Designing a minibinder against NhaR

The binder covers a surface of the gammaproteobacterial transcriptional activator NhaR where strands meet a proline-containing loop, with several arginines nearby. All calls on binding here, like the structures behind them, come from prediction rather than measurement.

Target sequence: MRHLNYNHLLYFHSVAREGSVAKAAKVLHLTPQTVSGQIKLLEEAIGEPLFLRVGRGLTLSDTGRVVQTYADEIFSVGTALAQRLQNAGKESLRALRVGIVDSFPKLVACRLLGVTLSDEEPARLSCAEGKLESLLADLSVHKLDLILSDRPVPTRLNVRAYNHVLGSSSMAFFAPNDWAERLSANFPHCLADVPILLPDASSALRRSLDHWFDEMHIVPRVVAEFDDDALMETFGGAGQGVFPAPSVIASDLSRSLQASPIGFISDVTETFIAISPQRRLRHPSVLRIADHARQVLPPLAEATALGGHTKK

Starting 64-residue binder: MKIYQLGPISKEKLLRKLRRAVREDAEIQYNDDGHLIIIYPDGTFEVFKLSKEDFEKLKKEVEQ

Backbone model:
Amino acid sequence: MRHLNYNHLLYFHSVAREGSVAKAAKVLHLTPQTVSGQIKLLEEAIGEPLFLRVGRGLTLSDTGRVVQTYADEIFSVGTALAQRLQNAGKESLRALRVGIVDSFPKLVACRLLGVTLSDEEPARLSCAEGKLESLLADLSVHKLDLILSDRPVPTRLNVRAYNHVLGSSSMAFFAPNDWAERLSANFPHCLADVPILLPDASSALRRSLDHWFDEMHIVPRVVAEFDDDALMETFGGAGQGVFPAPSVIASDLSRSLQASPIGFISDVTETFIAISPQRRLRHPSVLRIADHARQVLPPLAEATALGGHTKK
Amino acid sequence: MKIYQLGPISKEKLLRKLRRAVREDAEIQYNDDGHLIIIYPDGTFEVFKLSKEDFEKLKKEVEQ
Repeated sequence: MRHLNYNHLLYFHSVAREGSVAKAAKVLHLTPQTVSGQIKLLEEAIGEPLFLRVGRGLTLSDTGRVVQTYADEIFSVGTALAQRLQNAGKESLRALRVGIVDSFPKLVACRLLGVTLSDEEPARLSCAEGKLESLLADLSVHKLDLILSDRPVPTRLNVRAYNHVLGSSSMAFFAPNDWAERLSANFPHCLADVPILLPDASSALRRSLDHWFDEMHIVPRVVAEFDDDALMETFGGAGQGVFPAPSVIASDLSRSLQASPIGFISDVTETFIAISPQRRLRHPSVLRIADHARQVLPPLAEATALGGHTKK
Repeated sequence: MKIYQLGPISKEKLLRKLRRAVREDAEIQYNDDGHLIIIYPDGTFEVFKLSKEDFEKLKKEVEQ
């Protein structure tokens, strides 16, 4: 049984991630010759090449893909160890770096992430917002530990990222409290007579809402469109229009914005997804988030297995 | 870009959704938590919970 040299594995891992020896050497603060030589030693120890020359490019062999899968796990754990040691003696706050997609409801993010700030095992949060593609790039280089997303990552993106569904919520229209009592009495037809704030026309939620408006025979007066969820809600709370939001945050909207639901939007929901570089969640703070989500979010639709209950 | 499912779903309705997914060239994922994720080319998607055994049975029926 041969021993793998972990430094050789690190250099391989860096080249596989960067796509070139030169880029990996720059990241590692080493010469390209050193990196290349160390990878060659790893290949000799394994007995097979880990990279193949395809045209001018460098690509993983079949064995190289297997090795990279395990190297990703090994060095993710090593990063966690280094971070733990850096925080030793500070009692401390394990950092959790979270990316949040712009369209993800921020009050849902607050409710889910807030469990990590509890007294029992607090973590320092570092949150960044952005487009899913930008956040996935940061995840792949370990600038983020997790992404909160309102949509899944397809396997076709060729990014090492895994979808962990946290739950879902029905959607409702909300209005300022001054409006809500009157409007709820005539929902959904009241929507024809009020200013409406909506998500950007290109989003899947917007397409679902447009379909729902058509089914209800409502032509909405759309006064503003948003690609950022929190900005839309802020405009709604300022009295600029009726807006859609997940029903699961109705109490938060009442508290923070004095807005109340005026009616549910049939067959329109929003799904909340944690995207991780690991197939199985292992970060202690992430596990707490996932467990908390099970307690506070409505469950997903479940297929009835064999015709339901066997006996009453 | 999302389509959500609320409440329980019959296996018959789920089978019809899987057949639609095949017709529309959607990506089908099944994760370790028992979640079926269907991602359509236009970026819309659906998510369901079902056992691995039930998923394999439905997948087999779709392939007939």

Substitutions are always in the binder, and each design builds on the best design so far.

Q: G7 grazes target A301, and strand residue I39 rests on target P152 and P154. What does G7N/I39M do?

A: It is predicted to be neutral and is not kept. N7 finds no steady partner, while M39 covers the same prolines, suggesting that another flexible nonpolar side chain fits there.

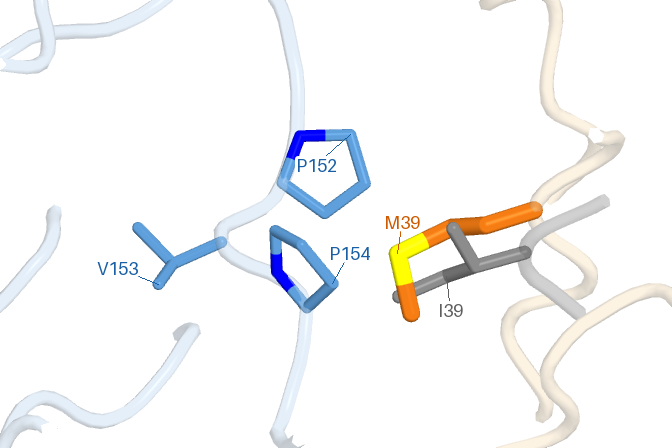
I39M beside target P152, V153 and P154, with the old side chain gray, the new one orange and target residues blue. The close-ups each come from a single predicted structure, whose polar contacts are dashed; some don't hold up in repeat predictions, and the text doesn't count them.

Q: In a binder loop, L6 touches target T269, while I9 touches target A303 and forms backbone hydrogen bonds with E302 and T304. How does L6F/I9V fare?

A: The predicted effect is negligible, so the starting design stays. The pose shifts, F6 adds target S168, S169 and P298, and V9 keeps only the E302 bond. Gains and losses may cancel.

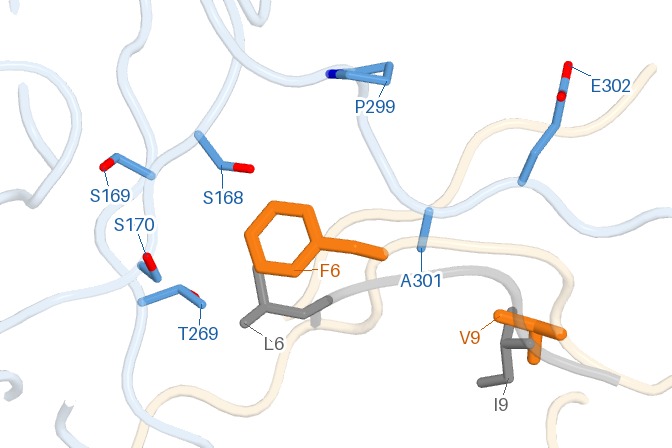
L6F/I9V near target S168, S169, T269 and E302.

Q: L6 lies against target T269, and loop residue D33 hardly reaches target H164. What about L6N/D33Y?

A: The pair is predicted to boost binding and is carried forward. N6 makes little contact, but Y33 leans on H164 and hydrogen-bonds to the target L281 backbone. That added reach may explain the gain, though neither substitution is tested alone.

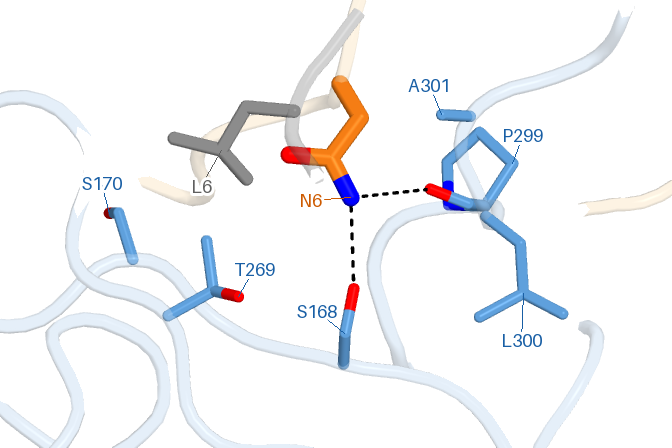
L6N near target T269 and L300.

Q: P8 skims target E302 and T304, while strand residue E27 contacts target P154 and hydrogen-bonds to T155. What follows from P8R/E27Q?

A: This is computed to be unfavorable and is dropped. Q27 retains those contacts, R8 has no stable ones, and the pose shifts. Losing proline's stiffness or a negative charge near target R156 could be responsible.

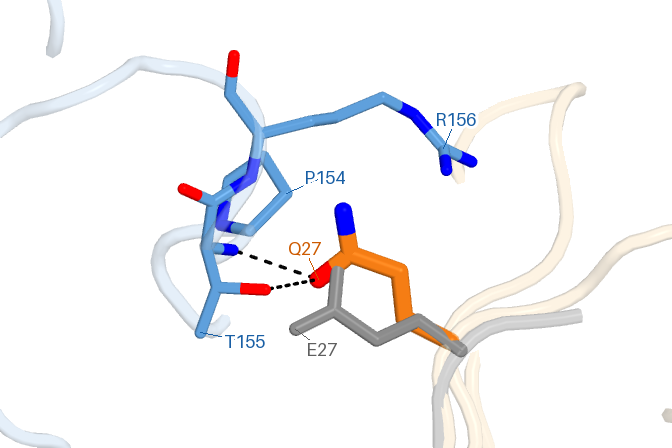
E27Q beside target P154, T155 and R156.

Q: Loop residue Y4 has no steady target contact, and E27 bonds to both the side chain and backbone of target T155. How does Y4R/E27D compare?

A: The predicted effect is positive, making this the best design so far. D27 preserves both bonds and the charge, R4 meets target F264, and binder M1 and K11 gain contacts. A shorter acid may hold T155 with less loss of freedom, but its share of the gain is unknown.

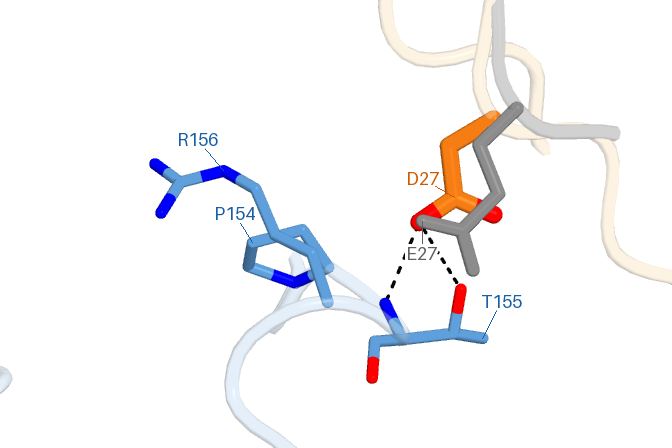
E27D beside target P154, T155 and R156.

Q: On neighboring strands, I37 covers target P152, N163 and V165, and F45 covers target R151, P152 and T271. What happens with I37M/F45S?

A: It is predicted to diminish binding and is set aside. M37 loses P152, and S45 touches only that proline, although binder T44 picks up target A204. Thinner nonpolar packing at the center is the likely cost.

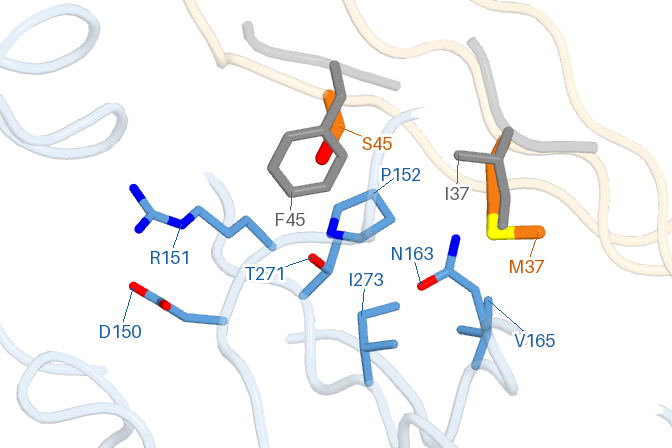
I37M/F45S among target R151, P152, N163, V165 and T271.

Q: S10 brushes target T304 and L306, while strand residue Q29 touches target T155 and hydrogen-bonds to N163 and the V153 backbone. What does S10N/Q29M bring?

A: It is computed to be strongly unfavorable and is discarded. N10 remains marginal, M29 keeps only T155, and binder K11 and V47 each lose a contact. Methionine cannot reproduce the amide's hydrogen bonds, probably the main problem.

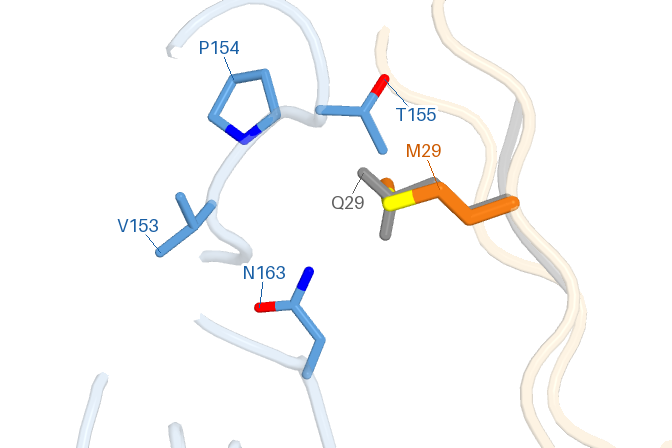
Q29M beside target V153, T155 and N163.

Q: K2 lightly touches target F264, and helix residue E12 has no lasting target partner. Does K2Y/E12W change anything?

A: The pair is predicted to be neutral and is not adopted. Y2 contacts target A250 and P261 and makes a backbone hydrogen bond to S247, while W12 meets target L306. Binder M1 loses P261, so some of this peripheral packing may simply be an exchange.

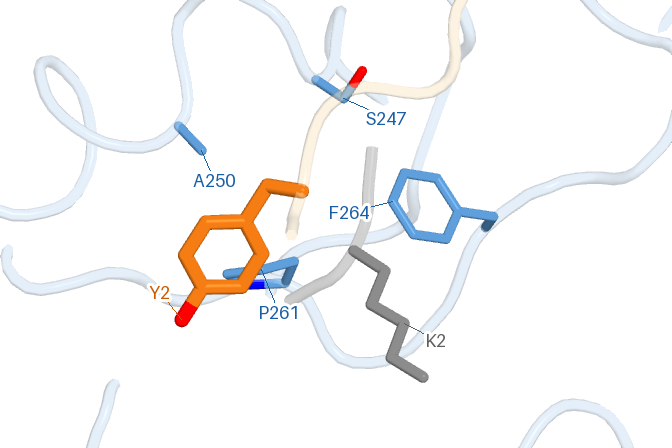
K2Y near target S247, A250, P261 and F264.

Q: R4 rests on target F264, which K2 only skims. What is the effect of K2R/R4K?

A: Binding is predicted to stay about level, and the best design so far stands. Both contacts persist, and K4 adds a backbone hydrogen bond to target S170. With both charges preserved, the chemistry probably changes too little to matter.

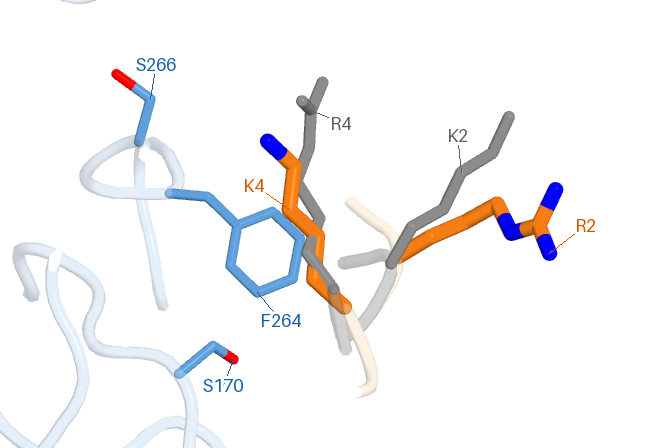
K2R/R4K near target S170, F264 and S266.

Q: Y33 touches target H164 and R280 and bonds to the L281 backbone, while I39 sits on target P152 and P154. How does Y33V/I39F turn out?

A: The predicted effect is strongly negative, and neither substitution is kept. The binder cannot be placed reliably, so contacts offer no explanation. Valine may lack the reach needed at 33, or a rigid ring at 39 may crowd the prolines.

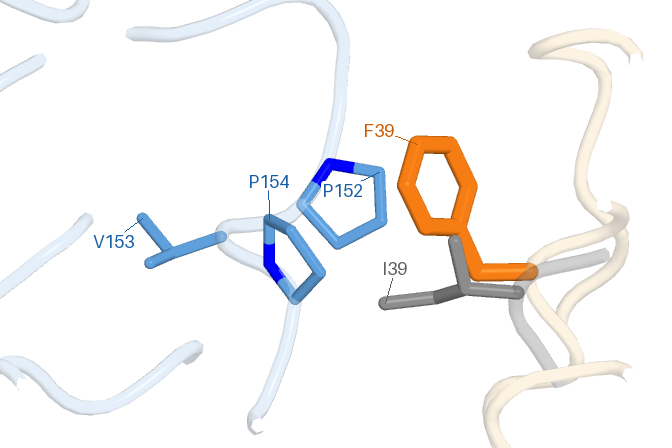
I39F beside target P152, V153 and P154.

Q: Q29 hydrogen-bonds to target V153 and N163, and loop residue D32 forms salt bridges with target R279 and R280. What comes of Q29V/D32S?

A: It is predicted to be severely deleterious and is dropped. No dependable pose emerges. Valine lacks the amide and serine lacks the charge, so either loss, or both, could undo the interface.

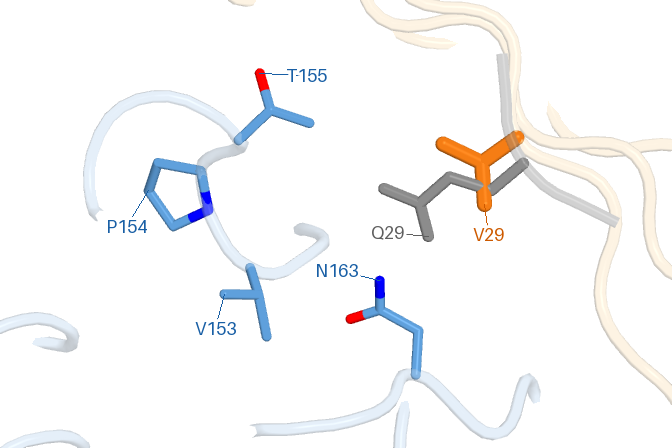
Q29V beside target V153, T155 and N163.

Q: G7 makes glancing contact with target A301, and I37 lies across target P152, N163 and V165. What about G7E/I37R?

A: This design is predicted to diminish binding sharply and is not retained. Its position on the target is uncertain. A long, charged arginine plausibly suits this largely nonpolar patch poorly, though E7 may contribute.

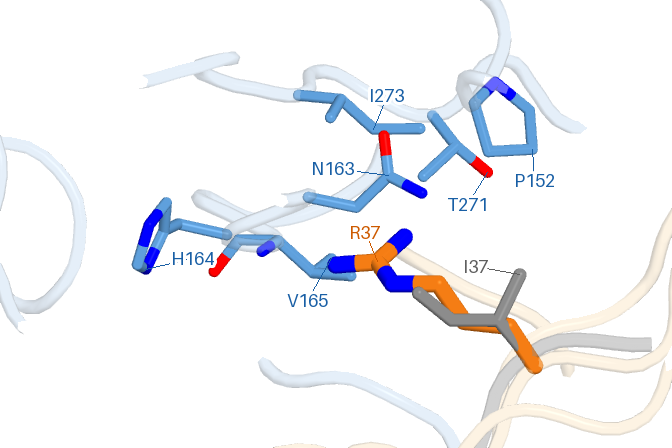
I37R, overlaid on the earlier design's pose, near target P152, N163 and V165.

Q: R4 contacts target F264, and I39 covers target P152 and P154. Where does R4E/I39S lead?

A: It is computed to be unfavorable, so neither is carried forward. E4 only grazes target S170, and S39 scarcely reaches P152. Serine seems too small and polar to cover the prolines, although the charge reversal at 4 may also matter.

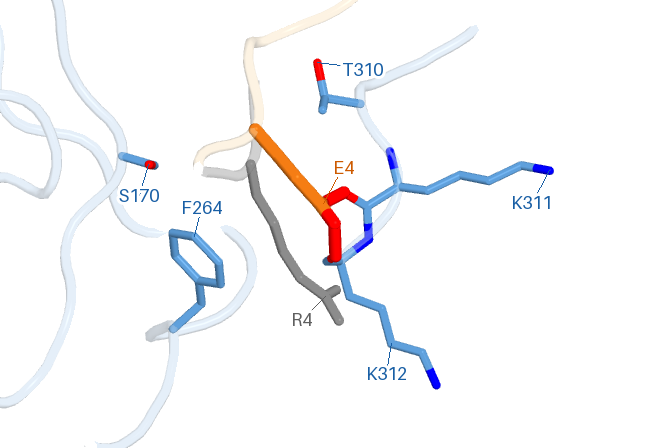
R4E near target S170, F264 and K311.

Q: I9 pairs its backbone with target E302 and T304, and strand residue K49 does likewise with target A301 and A303. How does I9L/K49Y do?

A: The predicted effect is neutral, and the pair is left behind. L9 keeps only the E302 bond, while Y49 preserves both of its bonds and the packing against E302. Backbone pairing probably makes these side chains less important.

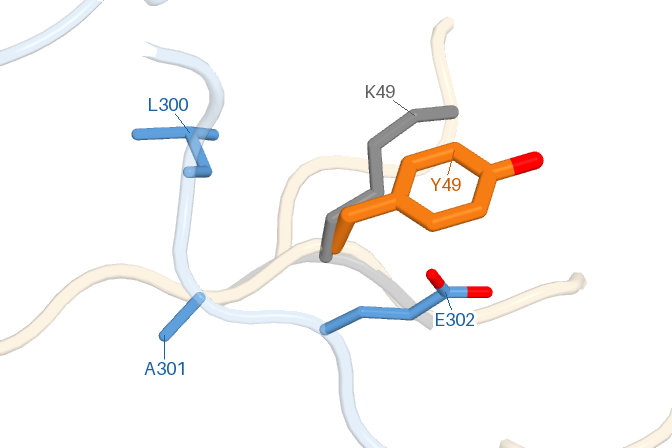
K49Y beside target L300, A301 and E302.

Q: R4 lies on target F264, and Y33 engages target H164, R280 and L281. What does R4Y/Y33E do?

A: It is predicted to be beneficial and is kept. The pose shifts, Y4 meets target A301, and E33 both touches and hydrogen-bonds to H164. Binder G7 and D27 gain hydrogen bonds to the backbones of target L300 and R156, respectively, while binder M1 and P8 lose contacts. Glutamate may reach the histidine better than the original aspartate and suit the nearby arginines better than tyrosine, but its effect is not isolated.

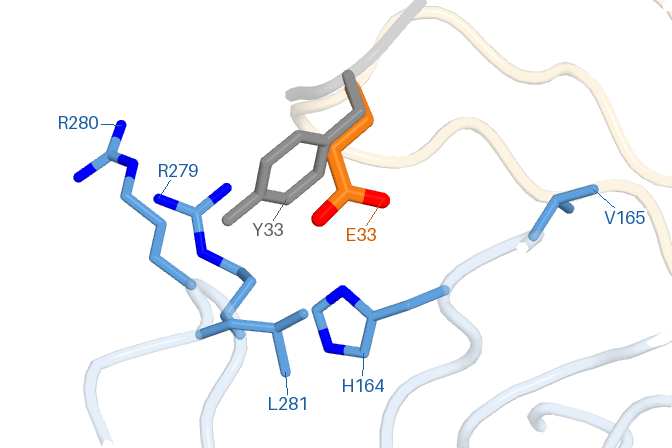
Y33E near target H164, R279, R280 and L281.

That design is the best overall and is predicted to bind far better than the start. With Y4 restored, its net substitutions are L6N/E27D/D33E.

Final sequence: MKIYQNGPISKEKLLRKLRRAVREDADIQYNDEGHLIIIYPDGTFEVFKLSKEDFEKLKKEVEQ

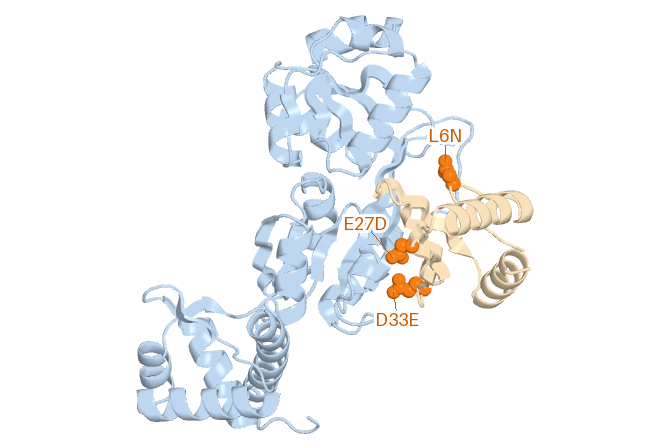
The final complex, with the target pale blue, the binder pale orange and side chains that differ from the start as orange spheres.

The predictions favor a nonpolar binder sheet, with I37, I39, F45 and V47 covering the target around P152, P154 and V165. Beside it, they favor polar partners: a short acid at 27 for target T155, glutamine at 29 for target V153 and N163, aspartate at 32 for target R279 and R280, and glutamate at 33 for target H164. Binder N31 also bonds to the target N163 backbone, though it and V47 are never varied.

Because the substitutions come in pairs, these preferences are inferences. The predictions argue against charge at 37, serine at 39 or 45, valine at 33 combined with phenylalanine at 39, and removing the polar groups at 29 and 32. Extra bulk at peripheral positions 2, 6, 12 and 49 brings no clear predicted gain.